A methionine sits on a helix of the target, an NYN domain-containing protein, amid small hydrophobic side chains bordered by charged ones. A 67-residue helical minibinder is modelled against this patch. Every structure and binding effect described here is a prediction, and none is an experimental measurement.

Target sequence: MTPSSSNKIALFIDGANLYATAKTLGFDIDYKRLLLEFQSRGSLVRAFYYTAIIEDQEYSSIRPLIDWLDYNGYTVVTKATKEFIDASGRRKVKGNMDIELAVDAMELAEHIDQMVLFSGDGDFRSLVEAVQRRGVRVTVVSTIASQPPMIADELRRQADVFTDLVQLQSKIGRDPGERTQVREPRERQHTPQFLQRSASTIAPRGDDEDFDD

Starting binder: QSLASFFVNFIGDPAADDDVDYDDVKSLIRRLIRLGERFGDEEFSELIKVLRKLLKKIEERQARRSQ

A model of the two together, with the target as the first chain:
Amino acid sequence: MTPSSSNKIALFIDGANLYATAKTLGFDIDYKRLLLEFQSRGSLVRAFYYTAIIEDQEYSSIRPLIDWLDYNGYTVVTKATKEFIDASGRRKVKGNMDIELAVDAMELAEHIDQMVLFSGDGDFRSLVEAVQRRGVRVTVVSTIASQPPMIADELRRQADVFTDLVQLQSKIGRDPGERTQVREPRERQHTPQFLQRSASTIAPRGDDEDFDD
Amino acid sequence: QSLASFFVNFIGDPAADDDVDYDDVKSLIRRLIRLGERFGDEEFSELIKVLRKLLKKIEERQARRSQ
Repeated sequence: MTPSSSNKIALFIDGANLYATAKTLGFDIDYKRLLLEFQSRGSLVRAFYYTAIIEDQEYSSIRPLIDWLDYNGYTVVTKATKEFIDASGRRKVKGNMDIELAVDAMELAEHIDQMVLFSGDGDFRSLVEAVQRRGVRVTVVSTIASQPPMIADELRRQADVFTDLVQLQSKIGRDPGERTQVREPRERQHTPQFLQRSASTIAPRGDDEDFDD
Repeated sequence: QSLASFFVNFIGDPAADDDVDYDDVKSLIRRLIRLGERFGDEEFSELIKVLRKLLKKIEERQARRSQ
């Protein structure tokens, strides 16, 4: 018998939004630590990671992260896509993952007690309301510590819990001693390269998404 | 903005986009129709009507491309 009284949790990670949020705060996400943190809070039934993959070669650098996530407890949802210029003149990634996330959340709502949404995008306000109507508590993870804040006010107000990513940094941030890639010119080979902040080998680089709300 | 409006805005008109994987889009639309039927409120009733029309349009476009 499954523990039906356990606190069942599902994570919904907007990959580009979370990457941009952590980058703004000056740290990299350790996705192993992230999974362990939320496993400690209840019965983690699913951890979704959503990312659009731009078809040119520059975005091939995200494949090591995607492969690692696939082998390490995440359900990775990807879509091949291209960049375009929207009606407001901004560069955007075509084929955003918001609908895939929303459908997964609505389908899973009757099977979970908590939803944790890693995005500050105000377009998710109505999804959060709908999931809440199915009896699910919703935590939104983003930040107000940046200028401007990464979380839309209407999403923060809708959430049952808002968790600032700053508050999670010590638990899910990459330990400098554990980094395997160094991008800056360093000469501290006797000092583990993990003590310097640089682009992570497991995180996408230079990928900007629609999180300016 | 309502949940129905949220889904309509993201779906757009996939029949107009040559890069769309029609099987993936049809799968998402069918899942949304099923969800809307389970939830049963007026907001979803209108969404289901729009989604059924969109699904039919996609199926017709696929039939023409298969000829």

The binder's first helix lies over target I99, A102 and the methionine, M106. Its second helix covers V103 and reaches the acidic D104 and E107. Each variant is compared with the parent sequence, the best design up to that point. Swaps always refer to the binder.

What does L3V do at the start of the first helix? The variant performs about the same in silico. L3 touches target M106, S126, L127 and A130, but the valine version cannot be placed reliably, so contacts offer no explanation. The parent sequence stays.

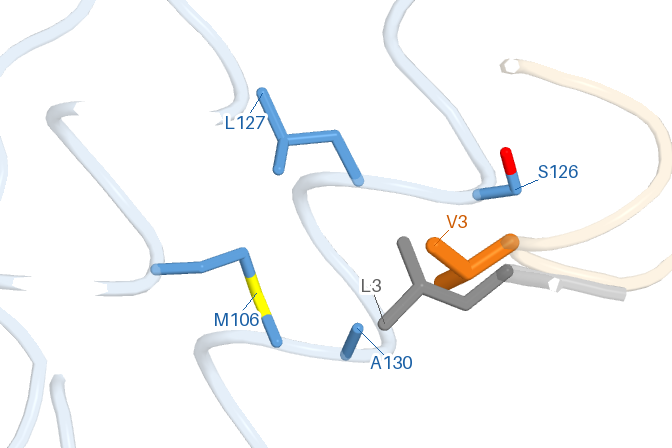
L3V beside target M106, S126, L127 and A130, with the old side chain gray, the new one orange and target residues blue. The close-ups each come from a single predicted structure, whose polar contacts are dashed; the text goes by what most predictions agree on, which may be fewer bonds.

How do F10Y in the first helix and D24N in the second fare together? The modelled interface improves, and both are carried forward. Y10 stays against target N96 and D98, leaves I99 and gains a hydrogen bond to D123. N24 hydrogen-bonds to target E100, where aspartate had no lasting contact. Binder F44 also replaces F39 against M106. Neutral hydrogen-bond donors plausibly suit this acidic border, though neither swap can be credited alone.

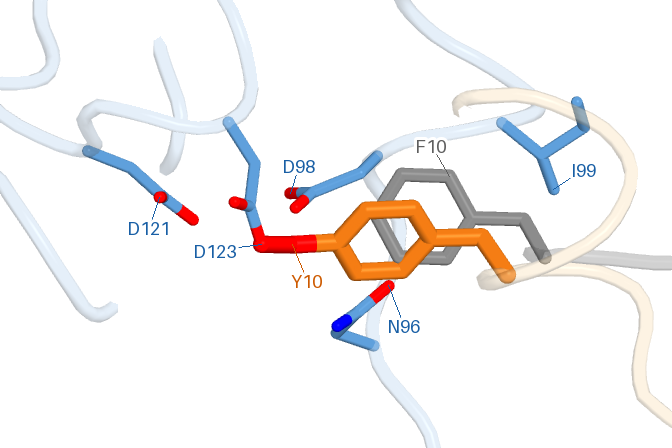
F10Y with target N96, D98, I99, D121 and D123.

What happens when L3V comes with D18P in the loop and L35I in the second helix? The variant outperforms in silico and becomes the parent sequence. L3 by now touches only target A130, whereas V3 also reaches S126. I35 keeps leucine's contacts with M106 and E107, and binder F7 and F39 both gain contact with M106. Position 18 has no persistent partner either way, though proline may stiffen the loop. The hydrophobic side chains may fit more snugly, but the gain belongs to the set.

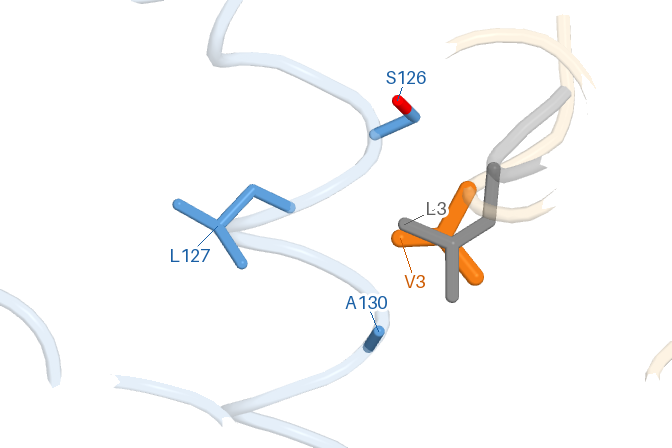
L3V with target S126, L127 and A130.

Does the first helix accept another tyrosine, through F7Y? The swap is predicted to destabilize the complex sharply. F7 rests on target I99, A102 and M106. Y7 adds a hydrogen bond to the A102 backbone but loses M106, suggesting that a hydroxyl is a poor trade for nonpolar contact here.

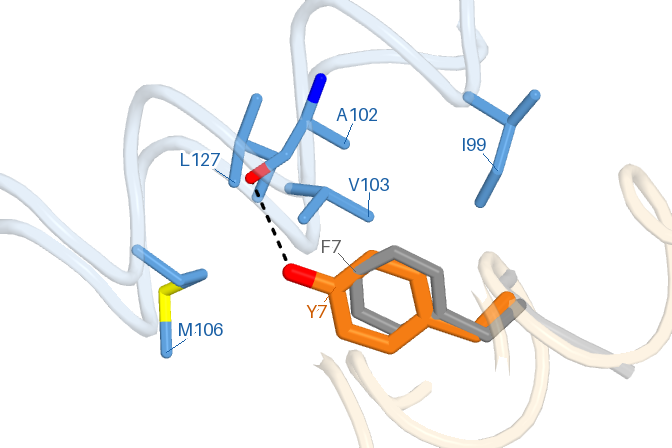
F7Y with target I99, A102, V103, M106 and L127.

What if F7Y is paired with L28F in the second helix? The modelled interface deteriorates badly, leaving no dependable binding geometry. The parent's L28 lies against target I99, E100 and V103, next to the surface F7 covers. A ring might crowd that space, but F7Y alone already costs a great deal.

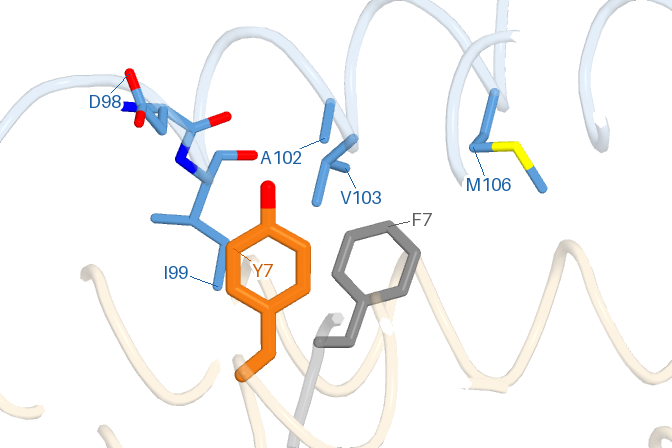
F7Y, overlaid on the earlier design's pose, with target D98, I99, A102, V103 and M106.

And L28F with S2Q near the N-terminus and I35F in the second helix? This variant underperforms heavily in silico, and its placement is uncertain. S2 only grazes target S126, while L28 and I35 sit against the helix bearing V103 and M106. Two added rings may be too bulky there, although neither is tested alone.

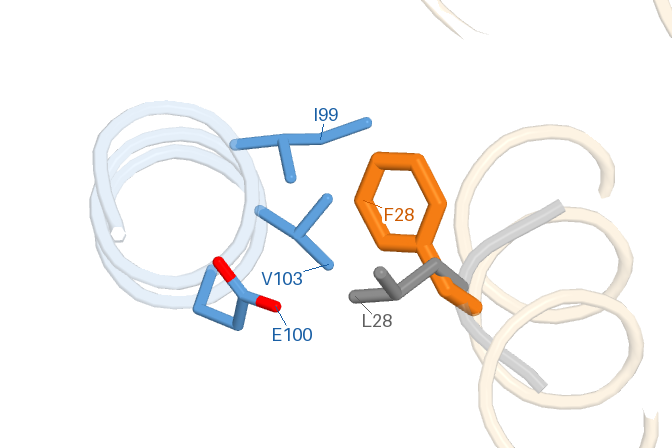
L28F, overlaid on the earlier design's pose, with target I99, E100 and V103.

How does F39L, further along the second helix, perform? The modelled interface deteriorates greatly. F39 spans target M106, E110 and R134, and leucine retains only R134, while binder Y10 gains contact with D123. Losing the ring's reach is one possible cost.

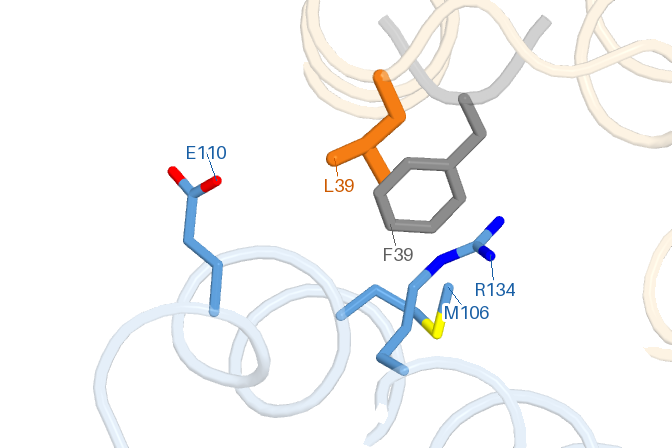
F39L with target M106, E110 and R134.

What about its isomer, through F39I? This swap is predicted to stabilize the complex and joins the parent sequence. Isoleucine also retains only target R134, and binder D41 loses its salt bridge to that arginine. The missing ring therefore cannot by itself explain the leucine result. Branching closer to the backbone may matter, but the contacts do not account for the difference.

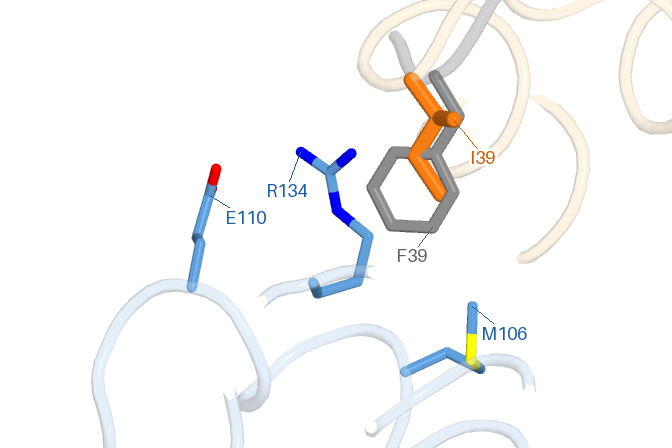
F39I with target M106, E110 and R134.

What comes of F6Y and I11L in the first helix, with L32F in the second? The variant falls far behind in silico, with no settled arrangement on the target. In the parent, F6 meets target A102, D123 and F124, I11 meets I99, and L32 meets V103. Extra polarity, altered branching or extra bulk could each disturb this largely nonpolar surface.

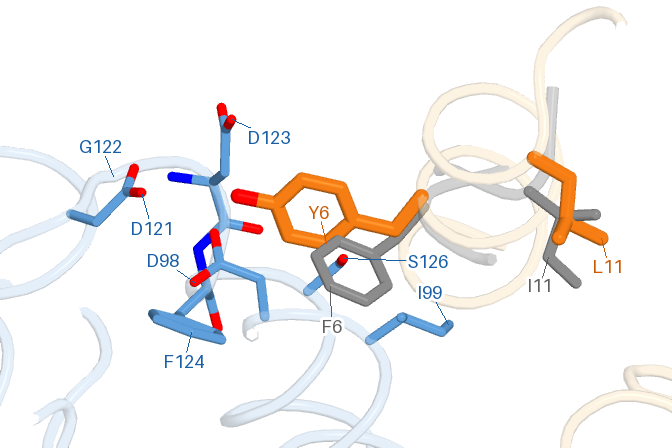
F6Y and I11L, overlaid on the earlier design's pose, with target D98, I99, D121, G122, D123, F124 and S126.

Can asparagine stand in for charged residues, through D19N in the loop and R31N in the second helix? The pair is predicted to destabilize the complex severely, and the binder's position is unresolved. D19 forms salt bridges with target K82 and K94. R31 lies over V103 and pairs with D104 and E107. Asparagine offers neither charge nor arginine's length, a likely cost that cannot be divided between the swaps.

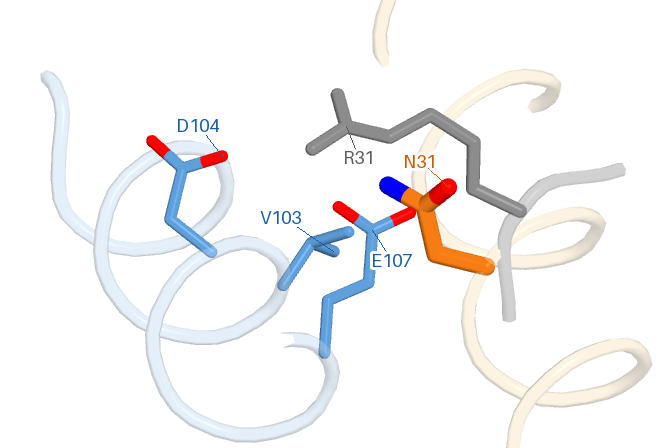
R31N, overlaid on the earlier design's pose, with target V103, D104 and E107.

How does N24Q fare alongside F44V in the third helix? The modelled interface deteriorates steeply, and no trustworthy placement emerges. N24 now only brushes target K79 and E100, whereas F44 rests on M106. Valine may be too short to cover the methionine, though the glutamine could also contribute.

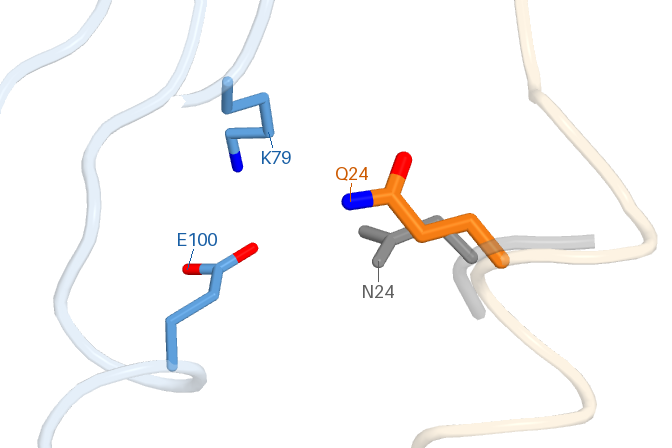
N24Q with target K79 and E100.

Does a flexible hydrophobic side chain suit position 7, as in F7M? It underperforms by a wide margin in silico. F7 in this parent covers target I99, A102, V103 and M106. Methionine keeps only I99, and binder L28 loses its own contact with I99. Greasiness alone seems insufficient without the broad, rigid ring.

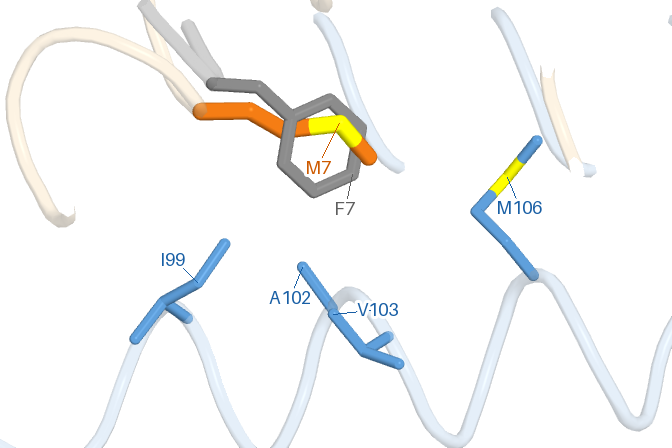
F7M with target I99, A102, V103 and M106.

What does a charge do there, with F7E? The swap is predicted to destabilize the complex strongly, and the model finds no reliable fit. Glutamate would put a carboxylate on the nonpolar patch that F7 covers, probably shedding water without finding a partner. Tyrosine, methionine and glutamate together suggest that this spot needs both the ring's shape and its lack of polarity.

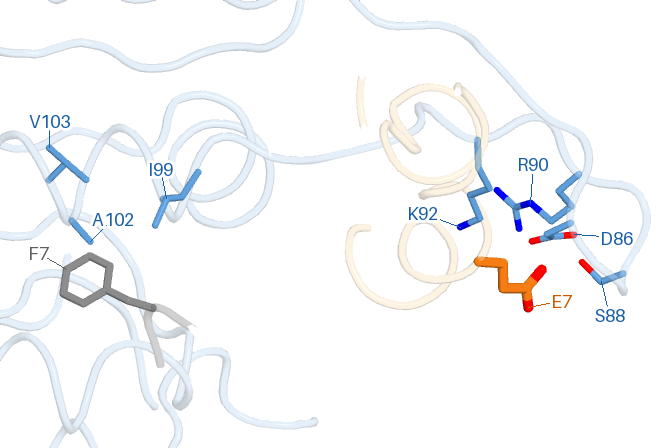
F7E, overlaid on the earlier design's pose, with target D86, S88, R90, K92, I99, A102 and V103.

What follows from Y10S, L28V and R31W, spread over the first two helices? The variant does far worse in silico and cannot be positioned with assurance. Y10 in this parent touches target D98 and I99 and hydrogen-bonds to D98. Serine and valine shorten side chains near I99, while tryptophan cannot make R31's salt bridges to D104 and E107. Any of these could matter.

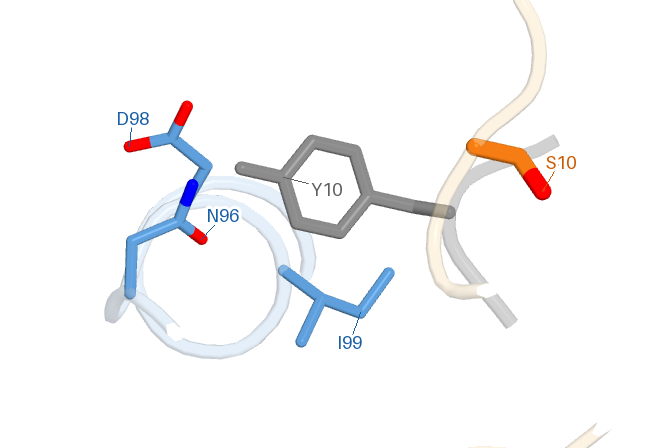
Y10S, overlaid on the earlier design's pose, with target N96, D98 and I99.

How about D19Y in the loop with L28Y and I35S in the second helix? The modelled interface deteriorates drastically, and the binding geometry is unclear. The swaps remove the charge facing target K82 and K94, bring a large polar ring toward V103, and shrink the side chain on M106. Every variant altering L28 fares poorly, but always with other swaps present.

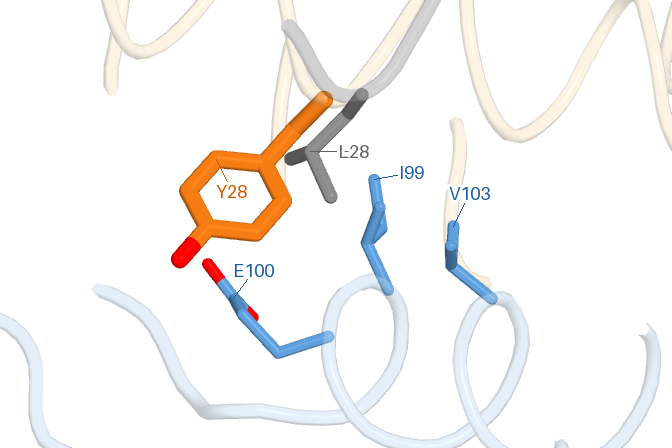
L28Y with target I99, E100 and V103.

Can leucine replace a first-helix ring, through F6L? A large destabilization of the complex is predicted. F6 contacts target A102, D123 and F124, whereas leucine meets S126 and L127. Binder V3 also loses S126, and Y10 loses its hydrogen bond to D98. The ring may help seat its neighbours along the helix.

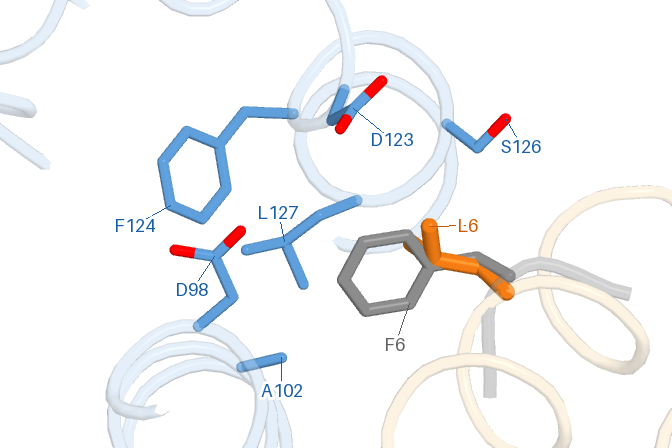
F6L with target D98, A102, D123, F124, S126 and L127.

What does I58V do in the third helix? The variant outperforms in silico and is kept. Neither residue has a sustained contact with the target, so contacts do not explain the gain. Removing a methyl group may adjust how the binder's own helices fit together.

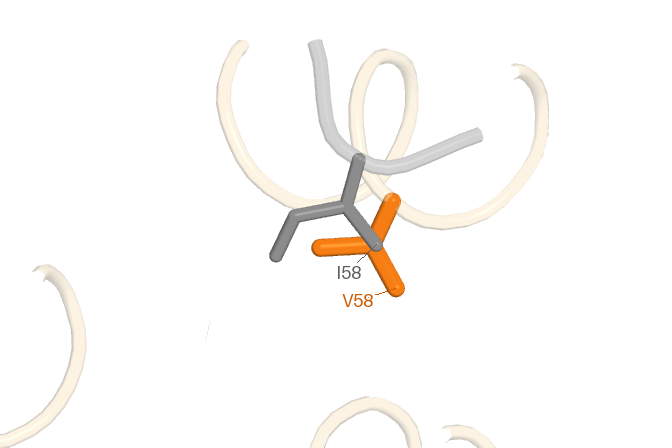
I58V, with no target residue close enough to be drawn.

This variant is the best overall, carrying L3V, F10Y, D18P, D24N, L35I, F39I and I58V. It far outperforms the starting binder in silico, and its interface is predicted with confidence.

Final binder: QSVASFFVNYIGDPAADPDVDYDNVKSLIRRLIRIGERIGDEEFSELIKVLRKLLKKVEERQARRSQ

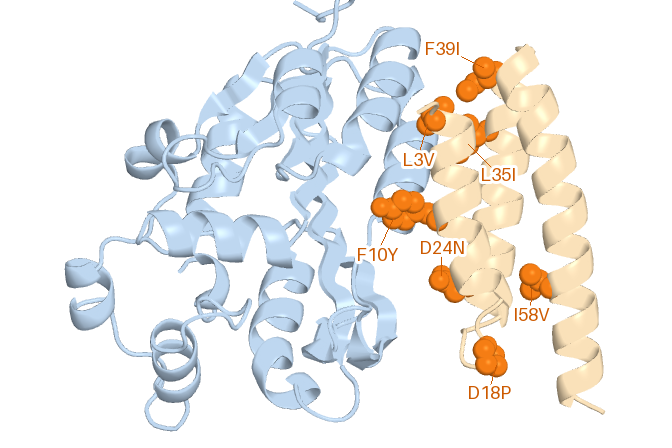
The final complex, with the target pale blue, the binder pale orange and side chains that differ from the start as orange spheres.

For this target, the predictions favor a nonpolar centre with a complementary polar rim. The clearest preferences are for phenylalanine at binder position 7, over target I99, A102 and M106, and at position 6, beside A102 and D123. At position 39, against target R134, isoleucine is preferred to phenylalanine and especially to leucine.

Other preferences rest on combined swaps or final contacts and are less certain. Aliphatic binder residues V3, I11, L28 and I35 meet target A130, I99, V103 and M106 respectively, with binder F44 also covering the methionine. Binder Y10 hydrogen-bonds to target D98 and D123. Binder D17 and D19 pair with target K94 and K82, while binder R31 pairs with D104 and E107, and binder R38 with E110.

The predictions argue against polarity at position 7 and against removing the ring at 6 or 7. More tentatively, they discourage new rings at 28, 32 or 35, small side chains at 10 or 44, and loss of charge at 19 or 31.